Target, N-alpha-acetyltransferase 40 from an uncultured bacterium: MDLITVRNSTESDYQYCYRITKINMFSYFTKYWWGWKSGCFRWDFVPEETYIILKNNRRIGFYTLIEKPDFFYINNIQITPPMIGKWIGSYIMKIIEKVAFESKIDSIRLEVFKENPAKKLYDRFNYETIEDKWKSVIMEKKII

Starting antibody Fv: VH: QVQLQQSGPELEKPGASVKISCKASGYTSTNILMNWVKQSHGKSLEWIGLIKPYDGKTSYNQKFRGKATLTVDKSSSTAYMDLLSLTSEDSAVYFCARTNGAKPTKVYWGSGTPVTVSS VL: DIELTQSPAIMSASPGEKVTMTCSASSSVYLLHWYQQKSGTSPKRWIYDASILESGVPGRFSGSGSGNSYSLTISSVEAEDDATYYCQQVGRGTSTFGSGTKVEIK

The two are predicted to dock like this:
Amino acid sequence: MDLITVRNSTESDYQYCYRITKINMFSYFTKYWWGWKSGCFRWDFVPEETYIILKNNRRIGFYTLIEKPDFFYINNIQITPPMIGKWIGSYIMKIIEKVAFESKIDSIRLEVFKENPAKKLYDRFNYETIEDKWKSVIMEKKII
Amino acid sequence: QVQLQQSGPELEKPGASVKISCKASGYTSTNILMNWVKQSHGKSLEWIGLIKPYDGKTSYNQKFRGKATLTVDKSSSTAYMDLLSLTSEDSAVYFCARTNGAKPTKVYWGSGTPVTVSS
Amino acid sequence: DIELTQSPAIMSASPGEKVTMTCSASSSVYLLHWYQQKSGTSPKRWIYDASILESGVPGRFSGSGSGNSYSLTISSVEAEDDATYYCQQVGRGTSTFGSGTKVEIK
């Protein structure tokens, strides 16, 4: 595969992260929530918690990881739309799990819409549902 | 710019003990890990152990159990390493290195603390 | 603990040459990093998890491998690459550094 790098986001990455999140999630928010609200994304964007994935110096995705004392919470994972359906989702999950492993953290948690194909990815990585919220689930994987 | 401030060079006699400090500038995450590494002159790096400042949990290289003790003072953001019963084999440069597990791109190293043990 | 053996221990290269060094583990490794250390300075993590370049690392560097066999390659060495390179494994409870490969640029 090609050269992969990871860096912290900066404020200059906001529009990228916003745009691909909106593209990938708009239909879910419209169908299951009161629609997409750009102000909520601006409020939730914290550059020092967000990491940009680059392939040959081009942004291909990002993840946001919130640190709690006993677990990491995956607040967002998004892949640039042309790159969806390739191995990148699995690659990002492996990065996150190695980060948790090195940190000696007990588990990783996330929330995903049941109809989102990403749930199949989390199932393959042995995440288990710990809370059913009707249209979404909270999933957890223990990192010993 | 975040830097780790290590205490200065130590010159000690065999049998003595020394306490090396590593003060973090900038503020804490709950997932900071402080690693300690030994490098004898002209030799490779040896991992001594780590401490998680949030809860004080430690992990040690078996070679250094009983030789090194890692502690932290959260109020001053300072990590400590005590080296006990010094011998000439303990002469080395000792580094602290701060990692943050959720932020893999942020690794900070101290400049090293030389320890010389001579009779 | 897992023992990491690096090869070669020392190598020389001229600017523009391709350089490859290896890190061999006594048993399978889950998480392996590469460090660069220049004389008189602190080590710098250079490659994360076998293949992910740290910020600011030139694109001429690459890493590969899995299990118990890993390599670092410099596609076209430059004078600033004169350093010692260490692999590091991070295990469940402990960590280990490799023996090091010193690269001398002539």

The site centers on a target helix bearing Lys98, Val99, Phe101, Glu102 and Ser103, followed by the loop residue Lys104. Beside it lie strands carrying Val6, Asn8, Tyr51, Leu65, Glu67 and Phe72.

The prefixes H: and L: mark the antibody's heavy and light chains, each numbered sequentially, and unprefixed residues belong to the target. Each mutant is made from, and compared with, the best design so far, called the template. All structures and binding effects are computed rather than measured.

## H:Thr30→Ile

When H:Thr30→Ile is modeled, the complex is stabilized. In CDR-H1, threonine only grazes Glu67, Lys68 and Pro69, whereas isoleucine rests against all three, probably because it offers more nonpolar surface. H:Ala102 also gains contact with Leu65 and a backbone hydrogen bond to Glu67. This mutant becomes the template.

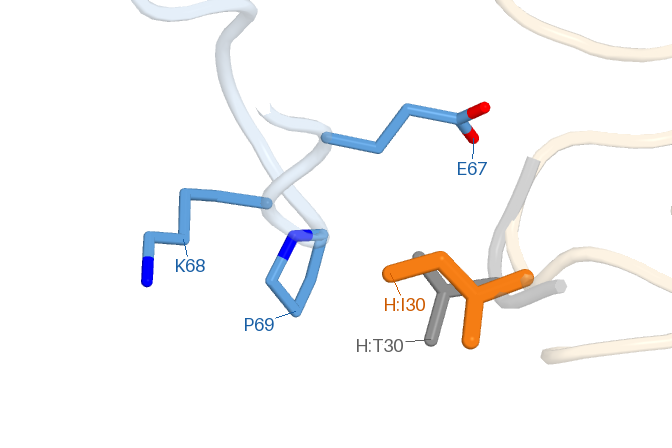
H:Thr30→Ile beside Glu67, Lys68 and Pro69, with the old side chain gray, the new one orange and target residues blue. In every panel, a dashed line is a polar contact in that particular model; the discussion ignores those that don't recur across predictions.

## H:Ile32→Ala, H:Tyr54→Lys and H:Val107→Thr

Together, H:Ile32→Ala, H:Tyr54→Lys and H:Val107→Thr are predicted to help binding. In CDR-H2, lysine keeps tyrosine's contact with Pro69 and adds a hydrogen bond to its backbone. The other two positions make no lasting target contact before or after. The new bond may contribute, but the effects cannot be separated. All three mutations are carried forward.

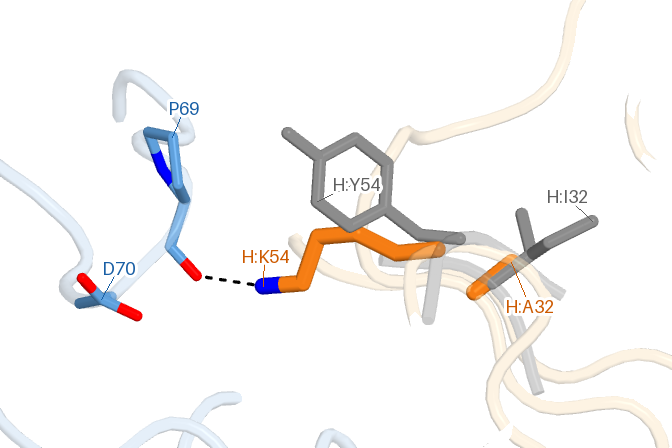
H:Tyr54→Lys and H:Ile32→Ala, shown with Pro69 and Asp70.

## H:Thr105→Ile

The H:Thr105→Ile mutant has about the same predicted affinity as the template. Both β-branched side chains lie against Val6 from CDR-H3, so the extra nonpolar bulk apparently adds little. Threonine stays.

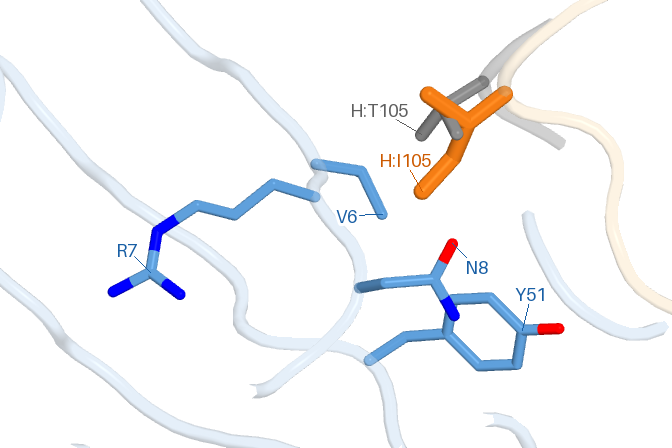
H:Thr105→Ile near Val6, Arg7, Asn8 and Tyr51.

## H:Lys103→Pro and L:Leu53→His

With H:Lys103→Pro and L:Leu53→His, the antibody is expected to bind more loosely. Proline trades lysine's contact with Tyr51 for Tyr63, Leu65, Ile96 and Val99, while its CDR-H3 neighbors let go: H:Gly101 loses its backbone hydrogen bond to Ser103, and H:Ala102 leaves Leu65. In CDR-L2, histidine gives up leucine's contact with Leu3. Either a distorted loop or that lost nonpolar contact could be responsible. The template is unchanged.

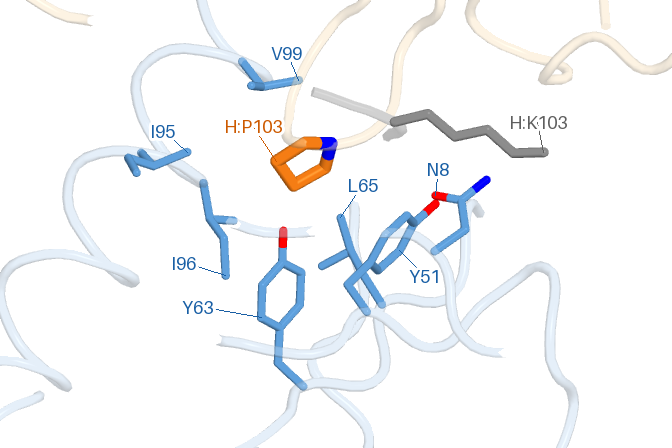
H:Lys103→Pro with surrounding residues, including Tyr51, Tyr63, Leu65, Ile96 and Val99.

## H:Asn100→Tyr, L:Asp49→Ser and L:Gly91→Ala

Modeling H:Asn100→Tyr, L:Asp49→Ser and L:Gly91→Ala destabilizes the complex. In CDR-L2, the salt bridge from L:Asp49 to Lys98 gives way to a hydrogen bond from neutral serine. In CDR-L3, alanine loses glycine's backbone bond to Lys104, and in CDR-H3, tyrosine loses asparagine's faint contact with Glu67. The missing charge pair and backbone bond are both plausible causes. None of the mutations is kept.

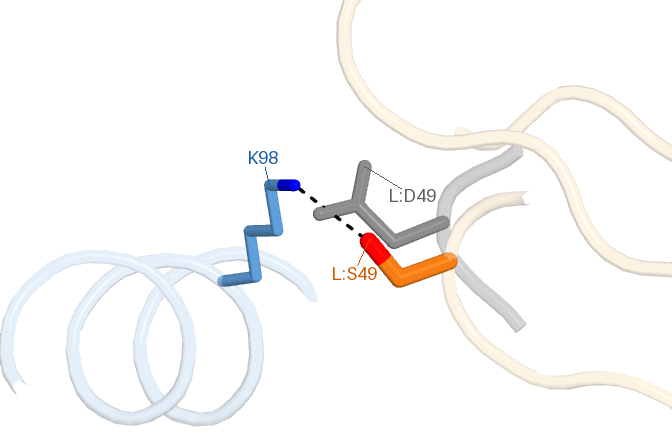
L:Asp49→Ser next to Lys98.

## L:Tyr30→Asn and L:Asp49→Lys

The pair L:Tyr30→Asn and L:Asp49→Lys is predicted to hurt binding severely. No reliable bound structure emerges, so only the old contacts can guide us. Asparagine removes the CDR-L1 ring that lies against Lys98 and Phe101, and lysine puts a positive charge where aspartate pairs with Lys98. Lost packing and charge repulsion may both matter. The pair is discarded.

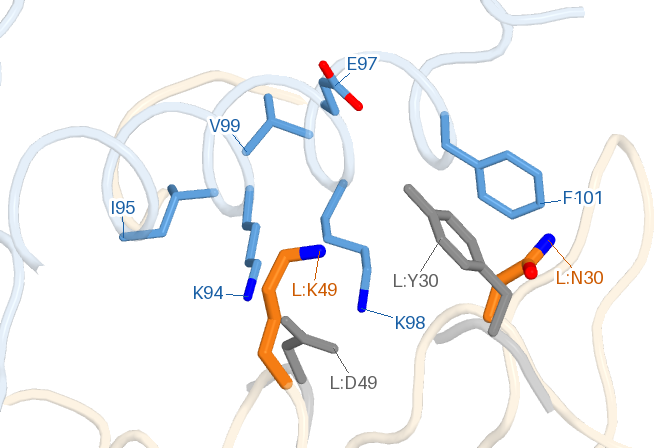
L:Asp49→Lys and L:Tyr30→Asn laid onto the template's pose, near Lys94, Lys98 and Phe101.

## H:Leu50→Ala and H:Thr105→Ser

The mutant carrying H:Leu50→Ala and H:Thr105→Ser shows a loss of predicted affinity. Alanine in CDR-H2 gives up a marginal contact with Lys104, and serine, lacking threonine's methyl group, only brushes Val6 and Asn8. H:Leu33 also loses contact with Ser103. Both side chains shrink, which probably loosens the fit, and the template stands.

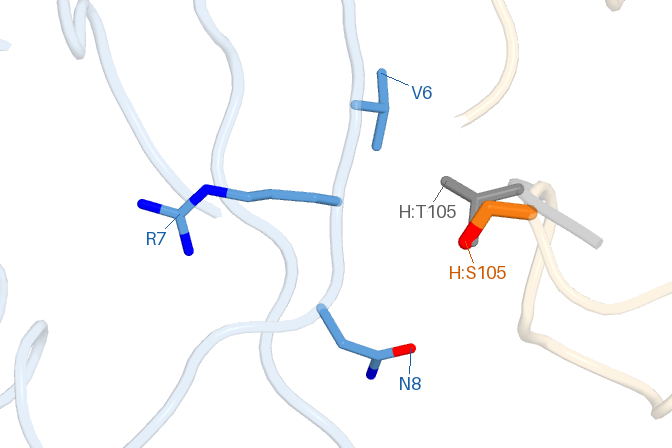
H:Thr105→Ser beside Val6, Arg7 and Asn8.

## L:Leu31→Gln

With L:Leu31→Gln, modeled binding is much looser. This CDR-L1 leucine sits against Lys98, Phe101 and Glu102 on the helix. Glutamine retains Lys98 and hydrogen-bonds to its backbone but loses the other two. A new polar bond evidently fails to replace leucine's close nonpolar fit, so leucine is retained.

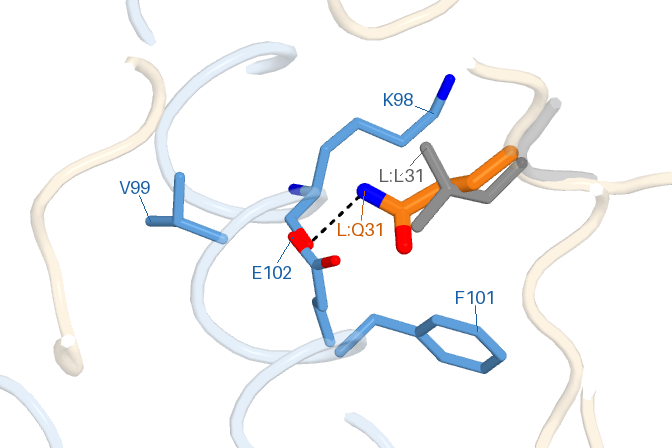
L:Leu31→Gln facing Lys98, Val99, Phe101 and Glu102.

## H:Leu33→His and L:Gly91→Phe

When H:Leu33→His and L:Gly91→Phe are modeled, the complex is strongly destabilized, and the antibody cannot be placed with confidence. In the template, H:Leu33 of CDR-H1 lies against Ser103 and Lys104, while the backbone of L:Gly91 bonds to Lys104. Either new ring might crowd this end of the helix. Neither is adopted.

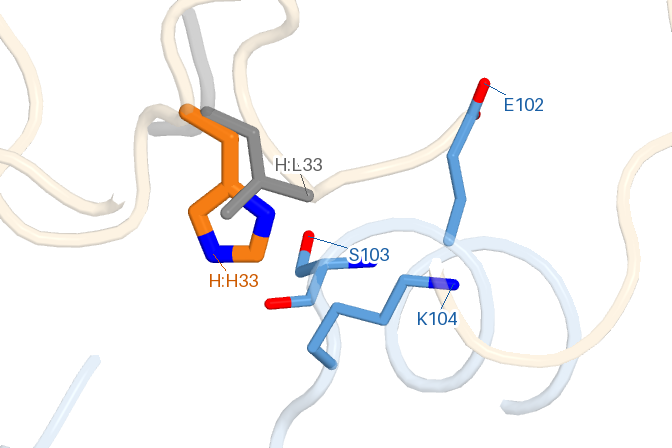
H:Leu33→His laid onto the template's pose, beside Glu102, Ser103 and Lys104.

## H:Ser29→His and L:Leu31→Tyr

Combining H:Ser29→His with L:Leu31→Tyr is predicted to impair binding greatly. The model yields no dependable arrangement of the complex. Histidine replaces a small CDR-H1 hydroxyl bonded to Glu67, and tyrosine replaces the leucine fitted against Lys98, Phe101 and Glu102. Either may be too bulky, and the template remains.

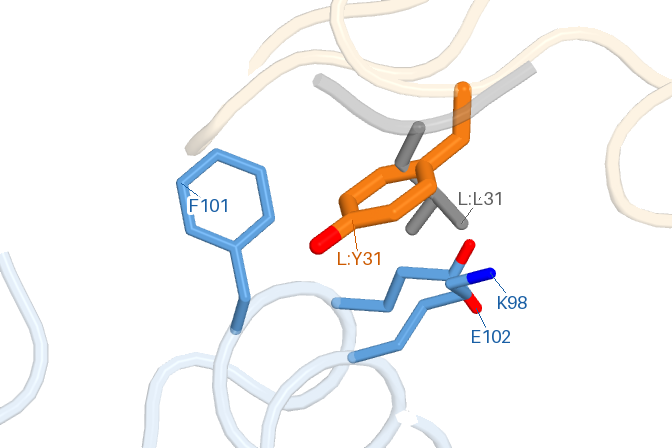
L:Leu31→Tyr with Lys98, Phe101 and Glu102.

## H:Ala102→Leu

The H:Ala102→Leu mutant shows a large drop in predicted affinity, with no trustworthy bound structure. Alanine nestles among Leu65, Glu67 and Phe72 while its backbone bonds to Tyr51 and Glu67. The space probably fits a methyl group and little more, so leucine could push the loop away from those partners. Alanine stays.

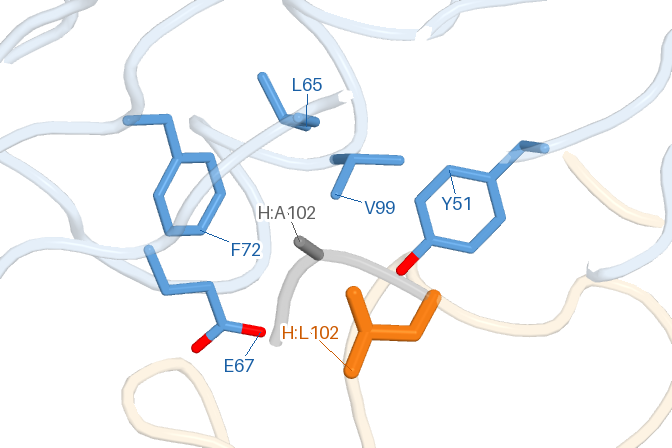
H:Ala102→Leu laid onto the template's pose, among Tyr51, Leu65, Glu67, Phe72 and Val99.

## H:Ser29→Met

With H:Ser29→Met, the antibody is expected to bind far more weakly. Serine's hydrogen bond to Glu67 disappears, and methionine finds no stable partner. As with the earlier histidine, a larger side chain has displaced the hydroxyl. Here the mutation stands alone, suggesting that a small hydrogen-bond donor matters at this position. The mutant is set aside.

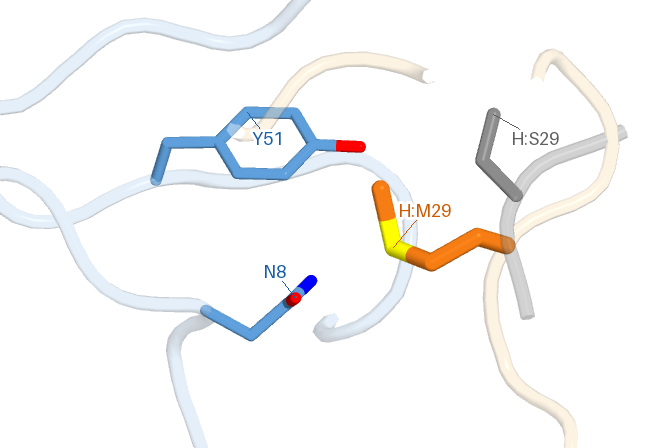
H:Ser29→Met with Asn8 and Tyr51, the template laid onto the mutant's pose.

## H:Pro104→Ala and H:Thr105→Ile

Modeling H:Pro104→Ala with H:Thr105→Ile leaves the stability of the complex about the same. Proline in CDR-H3 contacts Tyr51, Ile95 and Val99, whereas alanine merely skims Tyr51. Isoleucine keeps Val6 and now reaches Tyr51, perhaps compensating. Since isoleucine alone is also neutral, the proline ring appears dispensable. The template is unchanged.

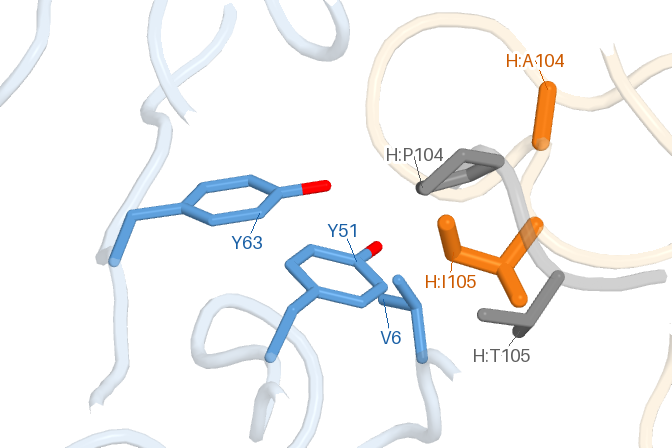
H:Pro104→Ala and H:Thr105→Ile near Val6, Tyr51 and Tyr63, the template laid onto the mutant's pose.

## H:Lys106→Gln and L:Gly93→Thr

Together, H:Lys106→Gln and L:Gly93→Thr are predicted to improve binding. In CDR-H3, lysine has no persistent target contact, but glutamine hydrogen-bonds to Asn8, a natural pairing of two amides. In CDR-L3, threonine only grazes Lys104, as glycine does. The new bond is a plausible contributor, though neither mutation is tested alone. Both enter the template.

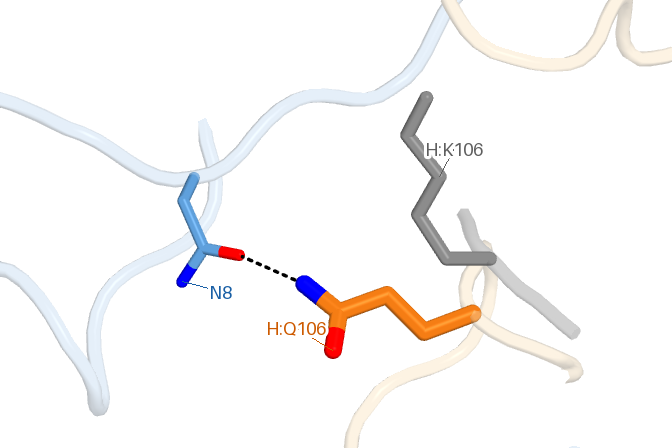
H:Lys106→Gln beside Asn8.

## H:Pro104→Ala and L:Leu53→Ile

The mutant with H:Pro104→Ala and L:Leu53→Ile gains predicted affinity. Alanine keeps Val99 but releases Tyr51, and the adjacent H:Thr105 picks up Tyr51, Arg7 and a hydrogen bond to Asn8. L:Ile53 preserves the Leu3 contact and adds a backbone-to-backbone hydrogen bond with Ile4, perhaps because β-branching favors an extended chain. These gains apparently outweigh the loss of two links, from H:Lys103 to the Glu48 backbone and from L:Arg45 to Glu102. Both mutations are kept, with neither credited alone.

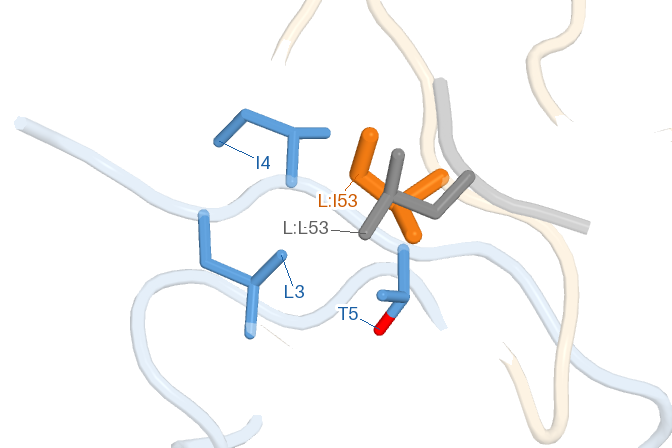
L:Leu53→Ile alongside Leu3, Ile4 and Thr5.

## The resulting design

This last mutant is the best overall and is predicted to bind far better than the starting antibody: VH: QVQLQQSGPELEKPGASVKISCKASGYTSINALMNWVKQSHGKSLEWIGLIKPKDGKTSYNQKFRGKATLTVDKSSSTAYMDLLSLTSEDSAVYFCARTNGAKATQTYWGSGTPVTVSS VL: DIELTQSPAIMSASPGEKVTMTCSASSSVYLLHWYQQKSGTSPKRWIYDASIIESGVPGRFSGSGSGNSYSLTISSVEAEDDATYYCQQVGRTTSTFGSGTKVEIK

It carries H:Thr30→Ile, H:Ile32→Ala, H:Tyr54→Lys, H:Pro104→Ala, H:Lys106→Gln, H:Val107→Thr, L:Leu53→Ile and L:Gly93→Thr. Its interface is modeled with confidence, although the bond from H:Gln106 to Asn8 is no longer among its contacts.

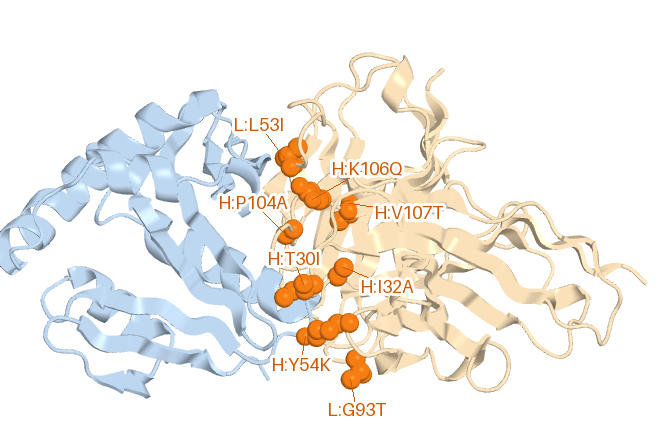
The final complex, with the target pale blue, the antibody pale orange and the mutated side chains as orange spheres.

## What the target wants

Around Glu67, the predictions favor a small hydrogen-bond donor at H:Ser29, a nonpolar branch at H:Ile30 and a very small side chain at H:Ala102. On the helix, they favor leucine at L:Leu31. Mutants with several changes suggest, less firmly, keeping the acid of L:Asp49 and the ring of L:Tyr30 against Lys98, and H:Leu33 and L:Gly91 beside Lys104.

Toward the target's N-terminus, the predictions favor an aliphatic residue such as L:Ile53 against Leu3 and a β-branched one such as H:Thr105 against Val6. The neighboring H:Ala104 can be small, and hydrogen bonds to Asn8 and the Pro69 backbone accompany predicted gains.

The changes to avoid, by these predictions, are added bulk at H:Ser29 or H:Ala102, glutamine in place of L:Leu31 and, probably, removal or reversal of the negative charge facing Lys98.